Client: I'm looking at the face of nitrate reductase from Alsobacter (possibly one domain of it) that a nanobody covers. Which part is it, and what does the binder put there?
Target sequence: MLDRFRAPRPDPEDVARVKAWAAGALGLGEDDQITVNEIACTDPACPGLETVILVMRAGEKTRAVKIAGSLVALTRPLVEKAVQEQCS
Starting nanobody: DVQLVESGGGLVNPGGSLRLSCAASGRTISNYLMGWFRQAPGKEREFVVAILPDGFTYDAVSLEGRFTISRDNAKNTVYLQINSLRPEDTAVYYCASVRLSRLSGIIDDDSFDYWGQGTLVTVSS

Folding the sequences together gives this model.
Amino acid sequence: MLDRFRAPRPDPEDVARVKAWAAGALGLGEDDQITVNEIACTDPACPGLETVILVMRAGEKTRAVKIAGSLVALTRPLVEKAVQEQCS
Amino acid sequence: DVQLVESGGGLVNPGGSLRLSCAASGRTISNYLMGWFRQAPGKEREFVVAILPDGFTYDAVSLEGRFTISRDNAKNTVYLQINSLRPEDTAVYYCASVRLSRLSGIIDDDSFDYWGQGTLVTVSS
Repeated sequence: MLDRFRAPRPDPEDVARVKAWAAGALGLGEDDQITVNEIACTDPACPGLETVILVMRAGEKTRAVKIAGSLVALTRPLVEKAVQEQCS
Repeated sequence: DVQLVESGGGLVNPGGSLRLSCAASGRTISNYLMGWFRQAPGKEREFVVAILPDGFTYDAVSLEGRFTISRDNAKNTVYLQINSLRPEDTAVYYCASVRLSRLSGIIDDDSFDYWGQGTLVTVSS
């Protein structure tokens, strides 16, 4: 029997927490958008999952920020550092 | 490795609606950022709308939400629904894709690895 379960989507609370940390560190306003995706890592040194954050500032091109690790493993300092360094 | 084929373009009246299709082959699109771009005569190619693997979508703000992207994973296809068509929407529409793992920094049209040949939408004036 084919299992209809797919890999679970990330916990909405984990997604919301990472969005809040990133948005706060970048000073994003209400016209800006941010998304968080957990994906399989292609880098041999990666632990199997990575997080990709897309930052969409109004009037600017979208930027991608990559952080090694799953959403549950991310910390506030790690997220803040990554977005500030990669969105400079 | 990924081939994209757009279809559904044509001549439409102002105020009408049109649905474009982008069939992907070679690989499933489950880990790809899929997007639509357009190029009007004499203008640079511009971003229209994109969809992430988790289903989140975002669009160019100037298009006032008239452009909606969706995905059918069973058919490995993305769609562009264009509503309230205006003459300035006349353009060649391109489907484009890039694996999320390939993204870094600023995302623009040269960030996308795979492109279709485009489908022409003409809105009568």

Consultant: It is mostly strand surface with a neighbouring loop, and it mixes greasy, polar and positively charged side chains. The binder's CDR2 lays Leu52, Phe56 and Tyr58 over the target's Thr35, Leu54, Met56 and Thr62. Its CDR3 runs along the target's Lys61 to Lys66, with backbone hydrogen bonds and a salt bridge from Asp108 to Lys61. Leu100 reaches the target's Asn37 and Ile39. Structures and effects here are all computed, not measured: each effect rests on how a structure prediction model scores the interface.

Client: Start with the binder's Tyr58 in CDR2, which packs against the target's Met56 and Thr62. What is the expected affinity change for the Y58Q variant?

Consultant: A large decrease. The model doesn't settle on a placement for Gln58, so no new contacts can be read. The likely reason is the loss of an aromatic ring in favour of a polar chain. The starting design remains the running best.

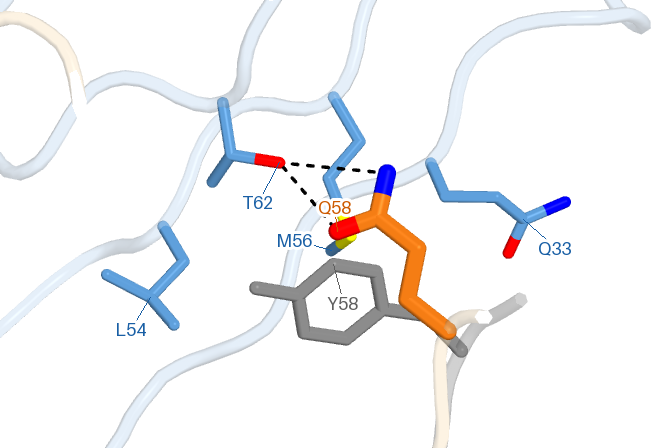
Y58Q, with the old side chain gray, the new one orange, and the target's Gln33, Leu54, Met56 and Thr62 blue. In every panel, a dashed line is a polar contact in that particular model; the text goes by what most predictions agree on, which may be fewer bonds.

Client: The next step makes three CDR2 swaps at once: L52I, F56H and Y58H. Leu52 sits on the target's Leu54, Phe56 on Thr35 and Met56, and Tyr58 on Met56 and Thr62. Should this set be avoided?

Consultant: Yes, predicted binding drops. None of the three new side chains gets a dependable position. Two histidines make the patch more polar, which may hurt, but the swaps came together and the blame can't be divided. None is kept.

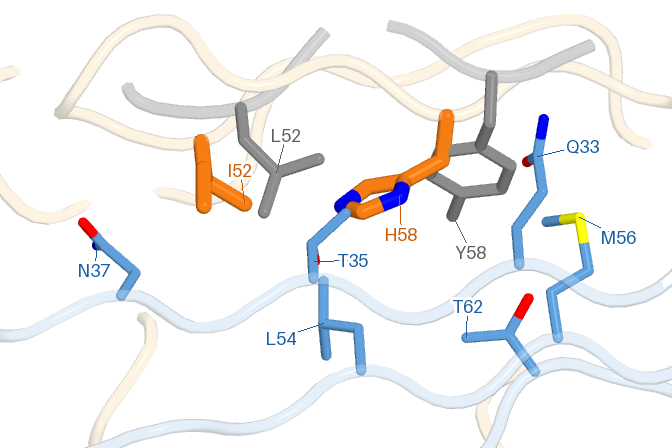
Y58H and L52I, near the target's Gln33, Thr35, Asn37, Leu54, Met56 and Thr62.

Client: Now CDR3. Leu103 only grazes the target's Leu54, Ala64 and Lys66. Could I trouble you to assess whether L103P turns this binder into a better or a worse binder?

Consultant: A far worse one, by the prediction, despite those light contacts. Pro103 has no reliable placement. Proline is rigid, so it may disturb the loop's shape. Leucine stays.

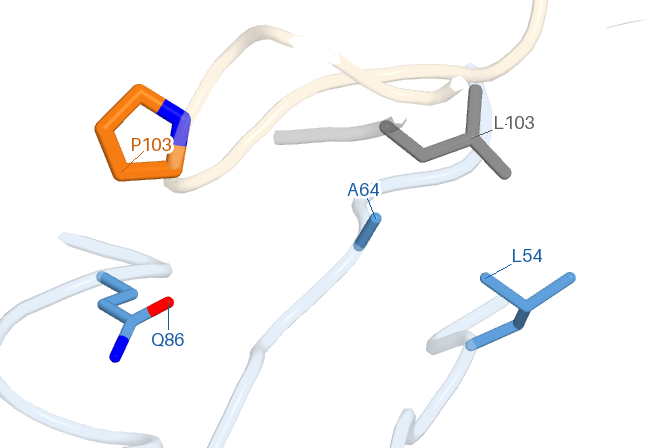
L103P laid onto the earlier design's pose, with the target's Leu54, Ala64 and Gln86.

Client: Gly105, also in CDR3, shares a backbone-to-backbone hydrogen bond with the target's Ala64. If you tried G105D in the binder, what outcome for binding would you anticipate?

Consultant: A steep predicted decline. Asp105 can't be placed with confidence, and the contacts don't explain the size of the fall. An acid might have been expected to suit the nearby Arg63 and Lys66 of the target, but no such benefit shows. Glycine is retained.

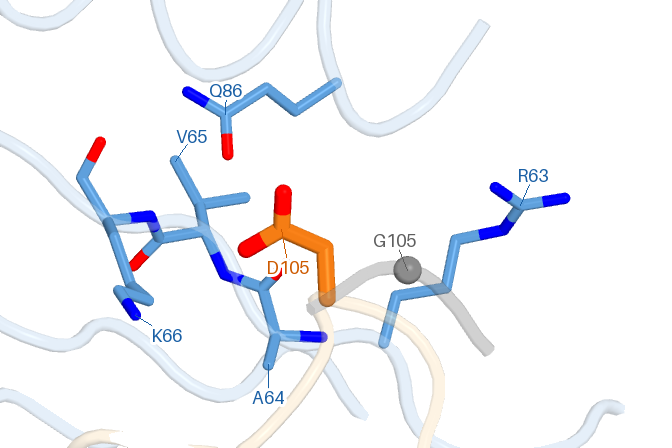
G105D laid onto the earlier design's pose, with the target's Arg63, Ala64, Val65, Lys66 and Gln86.

Client: Back in CDR2, Phe56 rests on the target's Thr35 and Met56. Would F56W be a gain or a loss for binding to the target?

Consultant: A loss, the model predicts. Trp56 keeps both contacts and adds the target's Gln33, so the contact list doesn't account for it. The larger ring system may simply fit less well. Phe56 stays in the running best.

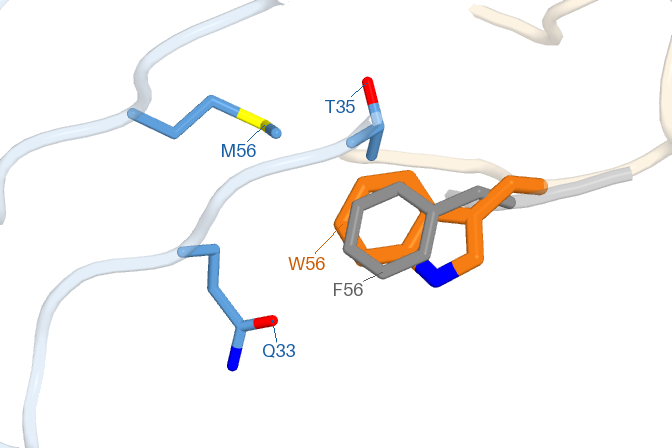
F56W beside the target's Gln33, Thr35 and Met56.

Client: Return to Tyr58, still against the target's Met56 and Thr62. What is the expected affinity change for the Y58I variant, which is greasy but not aromatic?

Consultant: A decrease, plain but less severe than with glutamine. Ile58 has no trustworthy pose. Being greasy doesn't seem to be enough here; the flat ring probably matters too. Tyrosine holds its place.

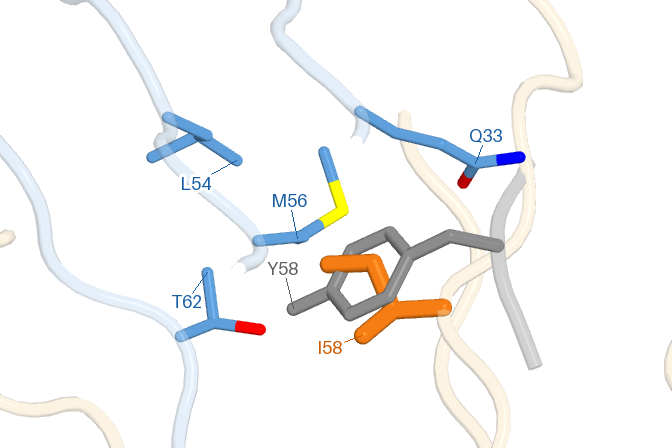
Y58I near the target's Gln33, Leu54, Met56 and Thr62.

Client: And a small polar residue there, in place of the ring on Met56 and Thr62: should Y58S be avoided?

Consultant: Yes, predicted binding drops sharply. Ser58 isn't placed reliably either. It is probably too small to cover what the ring covered. The running best is still the starting design.

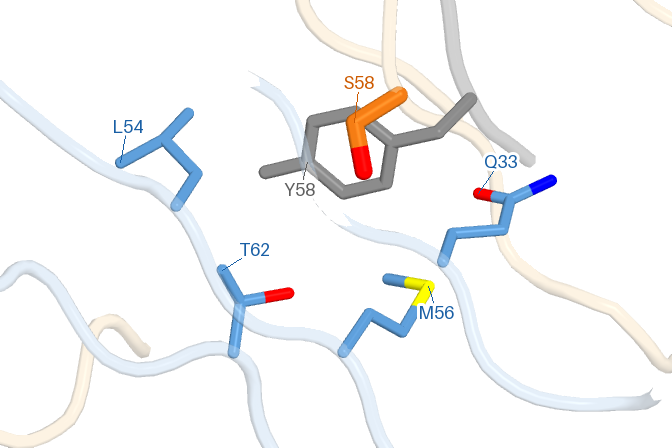
Y58S near the target's Gln33, Leu54, Met56 and Thr62.

Client: Asp54, in CDR2, only skims the target's Asn37. Could I trouble you to assess whether D54N turns this binder into a better or a worse binder?

Consultant: A better binder, by the prediction, and D54N is carried forward. Asn54 now hydrogen-bonds to the target's Asn37 and packs on Ile39. Nearby, Leu52 gains contact with both of those residues, and Pro53 with Ile39. A neutral amide probably suits the target's own amide at Asn37 better than an acid does.

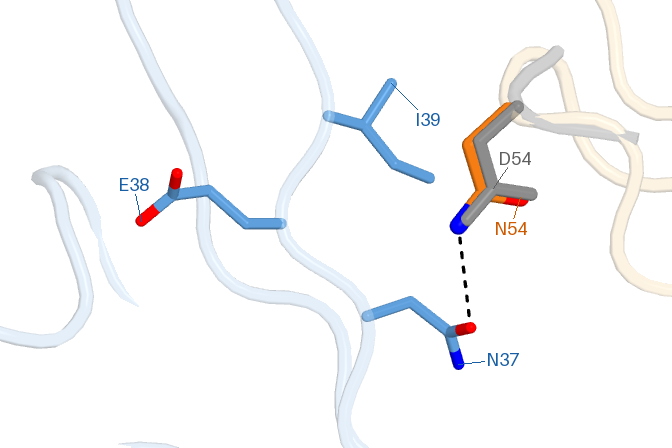
D54N, the old binder laid onto the new pose, with the target's Asn37, Glu38 and Ile39.

Client: With Asn54 in place, Leu103 packs on the target's Ala64 and its backbone hydrogen-bonds to Lys66. If you tried L103E in the binder, what outcome for binding would you anticipate?

Consultant: A large predicted decline. Glu103 has no confident position, so there is no sign that it pairs with the target's Lys66. Replacing a greasy side chain with a charged one beside Ala64 is the likely cost. Leu103 remains.

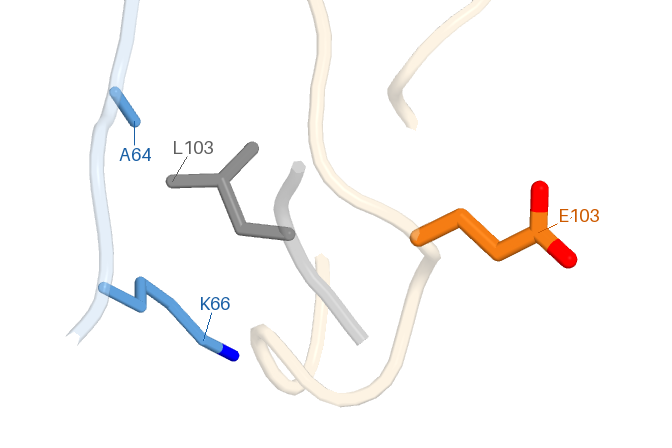
L103E laid onto the earlier design's pose, with the target's Ala64 and Lys66.

Client: Tyr58 now packs on the target's Leu54 and Thr62. Would Y58F, which removes only the hydroxyl, be a gain or a loss for binding to the target?

Consultant: A gain, the model predicts, so Phe58 joins Asn54 in the running best. The ring keeps the same two partners. Leu52 picks up the target's Val52, while Ile107 loses its packing on Ala64. The likely reason is that a greasier ring suits Leu54.

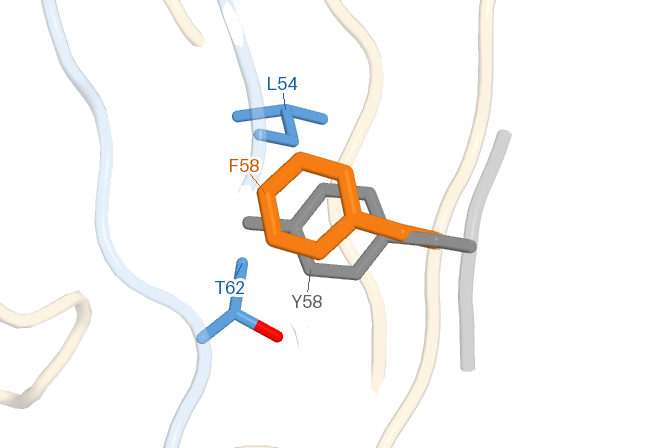
Y58F against the target's Leu54 and Thr62.

Client: Gly105 still has its backbone bond with the target's Ala64. What is the expected affinity change for the G105Y variant?

Consultant: A decrease. Tyr105 keeps that bond and even packs on the target's Gln86, but Leu52 loses Val52. The bulky side chain may cost more than its new contact returns. Glycine stays.

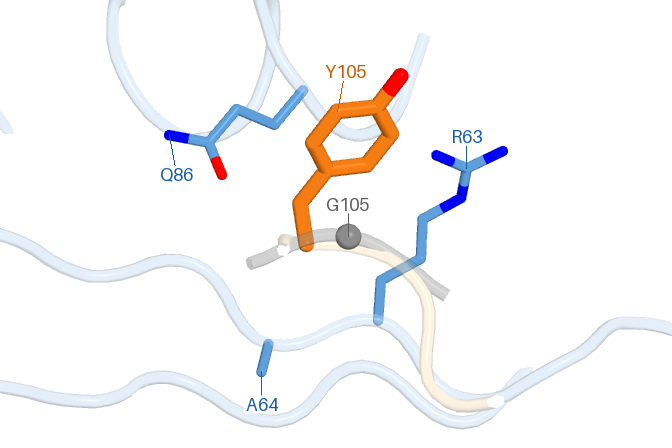
G105Y with the target's Arg63, Ala64 and Gln86.

Client: Next door, Ile106 packs on the target's Lys61 and Arg63. Should I106V be avoided?

Consultant: Not necessarily; it is predicted to be neutral. Val106 touches the same two residues, and the side chains differ little in size, which probably explains the tie. The running best keeps isoleucine.

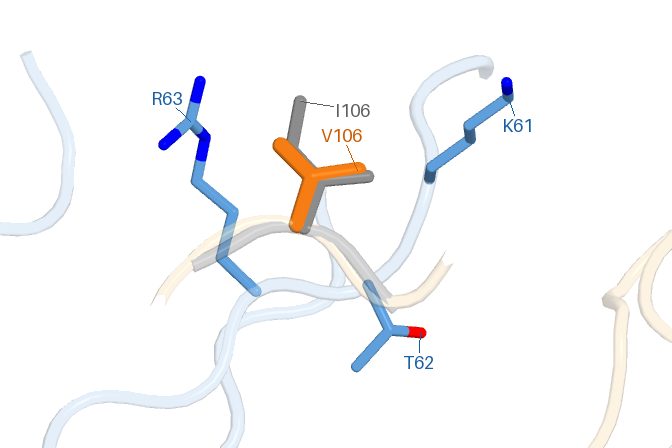
I106V with the target's Lys61, Thr62 and Arg63.

Client: Another triple: L52V, L100I and D108S. Leu52 packs on the target's Asn37, Ile39 and Val52. Leu100 packs on Ile39 and Cys41, with a backbone hydrogen bond to Lys66. Asp108 now just brushes Lys61. Could I trouble you to assess whether the set turns this binder into a better or a worse binder?

Consultant: A much worse binder, by the prediction. No replacement has a dependable pose. Losing an acid near the target's Lys61 may contribute, but nothing separates the three swaps. All are dropped.

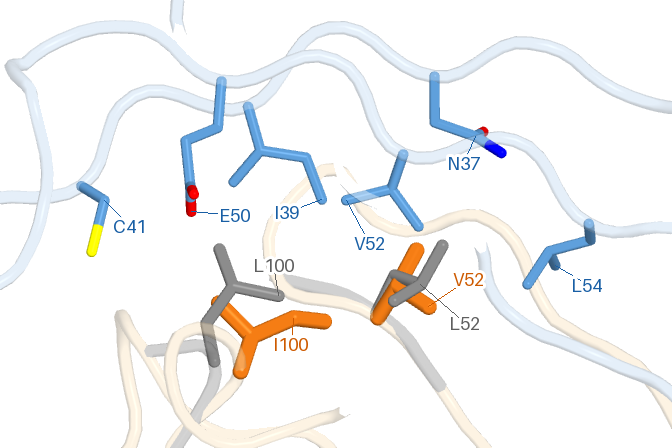
L100I and L52V laid onto the earlier design's pose, with the target's Asn37, Ile39, Cys41, Glu50, Val52 and Leu54.

Client: Phe58 covers the target's Leu54 and Thr62. If you tried F58G in the binder, what outcome for binding would you anticipate?

Consultant: A large predicted decline. Gly58 has no reliable placement, and with no side chain it has nothing to cover that patch, the probable cause. Phe58 stays.

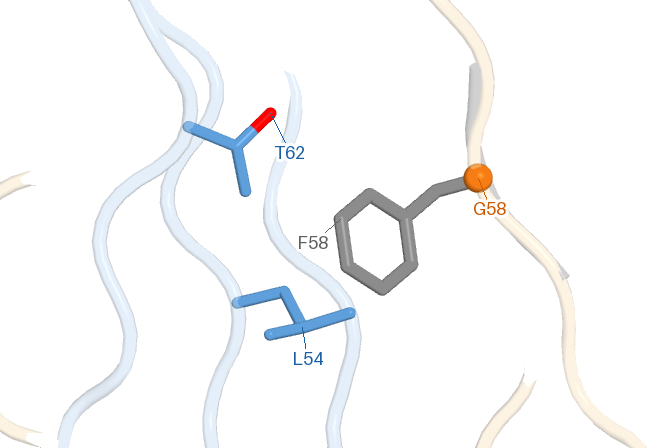
F58G laid onto the earlier design's pose, with the target's Leu54 and Thr62.

Client: Leu100 packs on the target's Ile39 and Cys41, and its backbone bonds to Lys66. Would L100Y be a gain or a loss for binding to the target?

Consultant: Neither one, according to the model. Tyr100 keeps those contacts, adds packing on the target's Cys46, Glu50, Val52 and Lys66, and hydrogen-bonds to Glu50. Elsewhere, Asn31 loses a bond to the backbone of Thr42, Ser101 loses its backbone bond to Lys66, and Leu52 loses Val52. Gains and losses may cancel. Leucine stays for now.

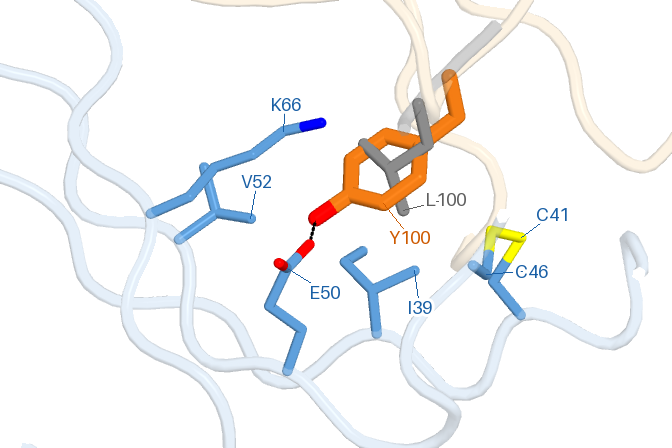
L100Y with the target's Ile39, Cys41, Cys46, Glu50, Val52 and Lys66.

Client: Ile107 packs on the target's Thr62 and shares a backbone-to-backbone bond with it. What is the expected affinity change for the I107T variant?

Consultant: A large decrease. Thr107 keeps both contacts and adds a side-chain hydrogen bond to Thr62's backbone, while Leu52 loses Val52. The extra bond evidently doesn't compensate; the loss of greasy surface is the likelier problem. Ile107 is kept.

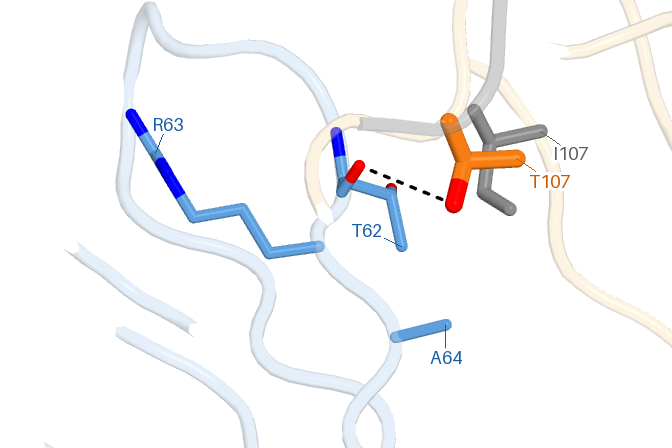
I107T with the target's Thr62, Arg63 and Ala64.

Client: Three CDR3 swaps together: L100W, G105T and I106T. Leu100 touches the target's Ile39 and Cys41 and backbone-bonds to Lys66; Gly105 backbone-bonds to Ala64; Ile106 packs on Lys61 and Arg63. Should this set be avoided?

Consultant: No, it boosts predicted binding, and all three are carried forward. Trp100 keeps its old contacts, packs on the target's Val52 and Lys66, and hydrogen-bonds to Glu50. Thr105 keeps the backbone bond, packs on Arg63 and Gln86, and hydrogen-bonds to Gln86. Thr106 packs on Lys61 and hydrogen-bonds to Arg63. Some contacts of Leu52, Ser101 and Leu103 disappear. The added polar bonds may outweigh them, but the credit belongs to the set.

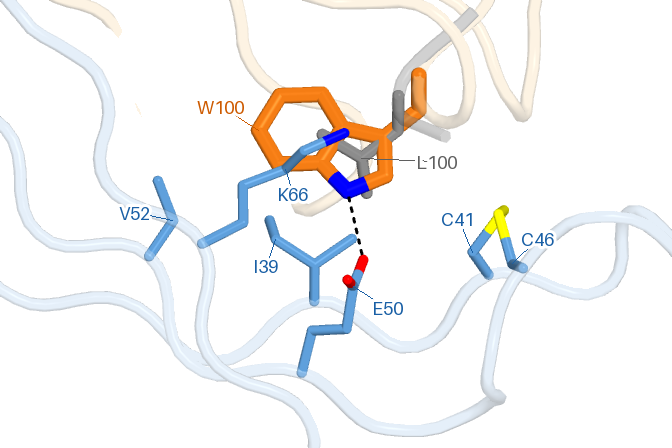
L100W with the target's Ile39, Cys41, Cys46, Glu50, Val52 and Lys66.

Client: Phe56 now packs on the target's Thr35, Asn37 and Leu54. Could I trouble you to assess whether F56I turns this binder into a better or a worse binder?

Consultant: A worse binder, by the prediction. Ile56 holds only Asn37. Asn31 loses contacts with the target's Cys41 and Thr42, and Leu52 loses Asn37, though Thr106 regains Arg63. A smaller, non-aromatic side chain probably covers too little. Phenylalanine stays.

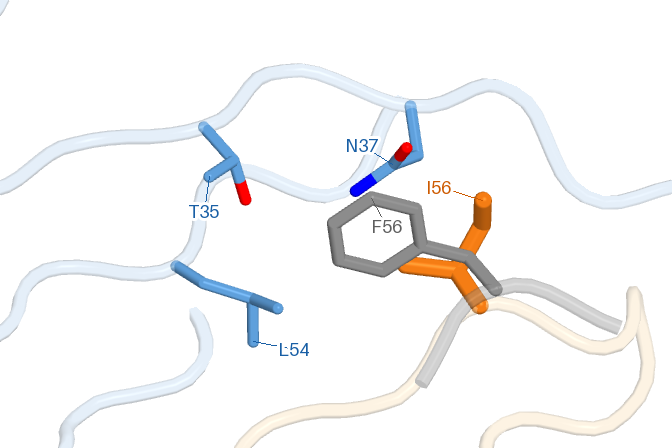
F56I with the target's Thr35, Asn37 and Leu54.

Client: Where does that leave the overall best?

Consultant: It is the running best with D54N, Y58F, L100W, G105T and I106T, predicted to bind far better than the start.
Final nanobody: DVQLVESGGGLVNPGGSLRLSCAASGRTISNYLMGWFRQAPGKEREFVVAILPNGFTFDAVSLEGRFTISRDNAKNTVYLQINSLRPEDTAVYYCASVRWSRLSTTIDDDSFDYWGQGTLVTVSS

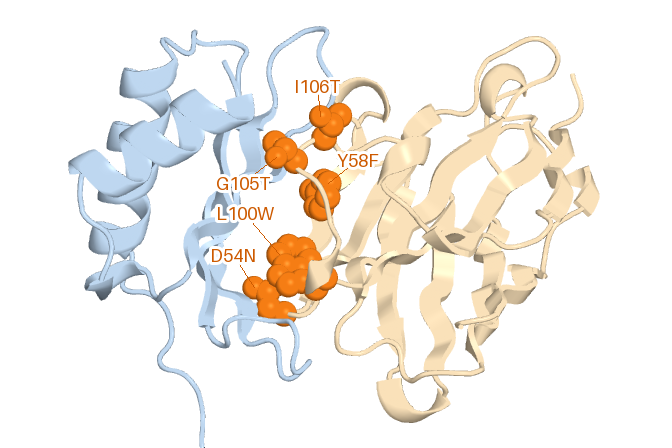
The whole final complex, target pale blue and binder pale orange, with the side chains that differ from the start as orange spheres.

Client: What, then, does this target want from a binder?

Consultant: In CDR2, the predictions favor an aromatic ring at 58, over the target's Leu54 and Thr62. Phenylalanine does better than tyrosine, while glutamine, serine, glycine and isoleucine all lose. At 56 they favor phenylalanine over both tryptophan and isoleucine. At 54 they favor neutral asparagine over aspartate, facing the target's Asn37 and Ile39.

In CDR3, they favor greasy side chains at 103 and 107: avoid proline or glutamate at the first and threonine at the second. Position 100 can take a large aromatic that reaches the target's Glu50, though tyrosine alone is neutral and tryptophan was tested only within a set. Position 105 is selective: aspartate and tyrosine lose, while threonine belongs to the favored set. Position 106 is more tolerant, with valine neutral and threonine part of that same set.

Keeping Leu52, and Asp108 opposite the target's Lys61, looks prudent, but both were changed only in combinations. A longer contact list is no guarantee: F56W, G105Y and I107T all add a contact and are still predicted to bind less well.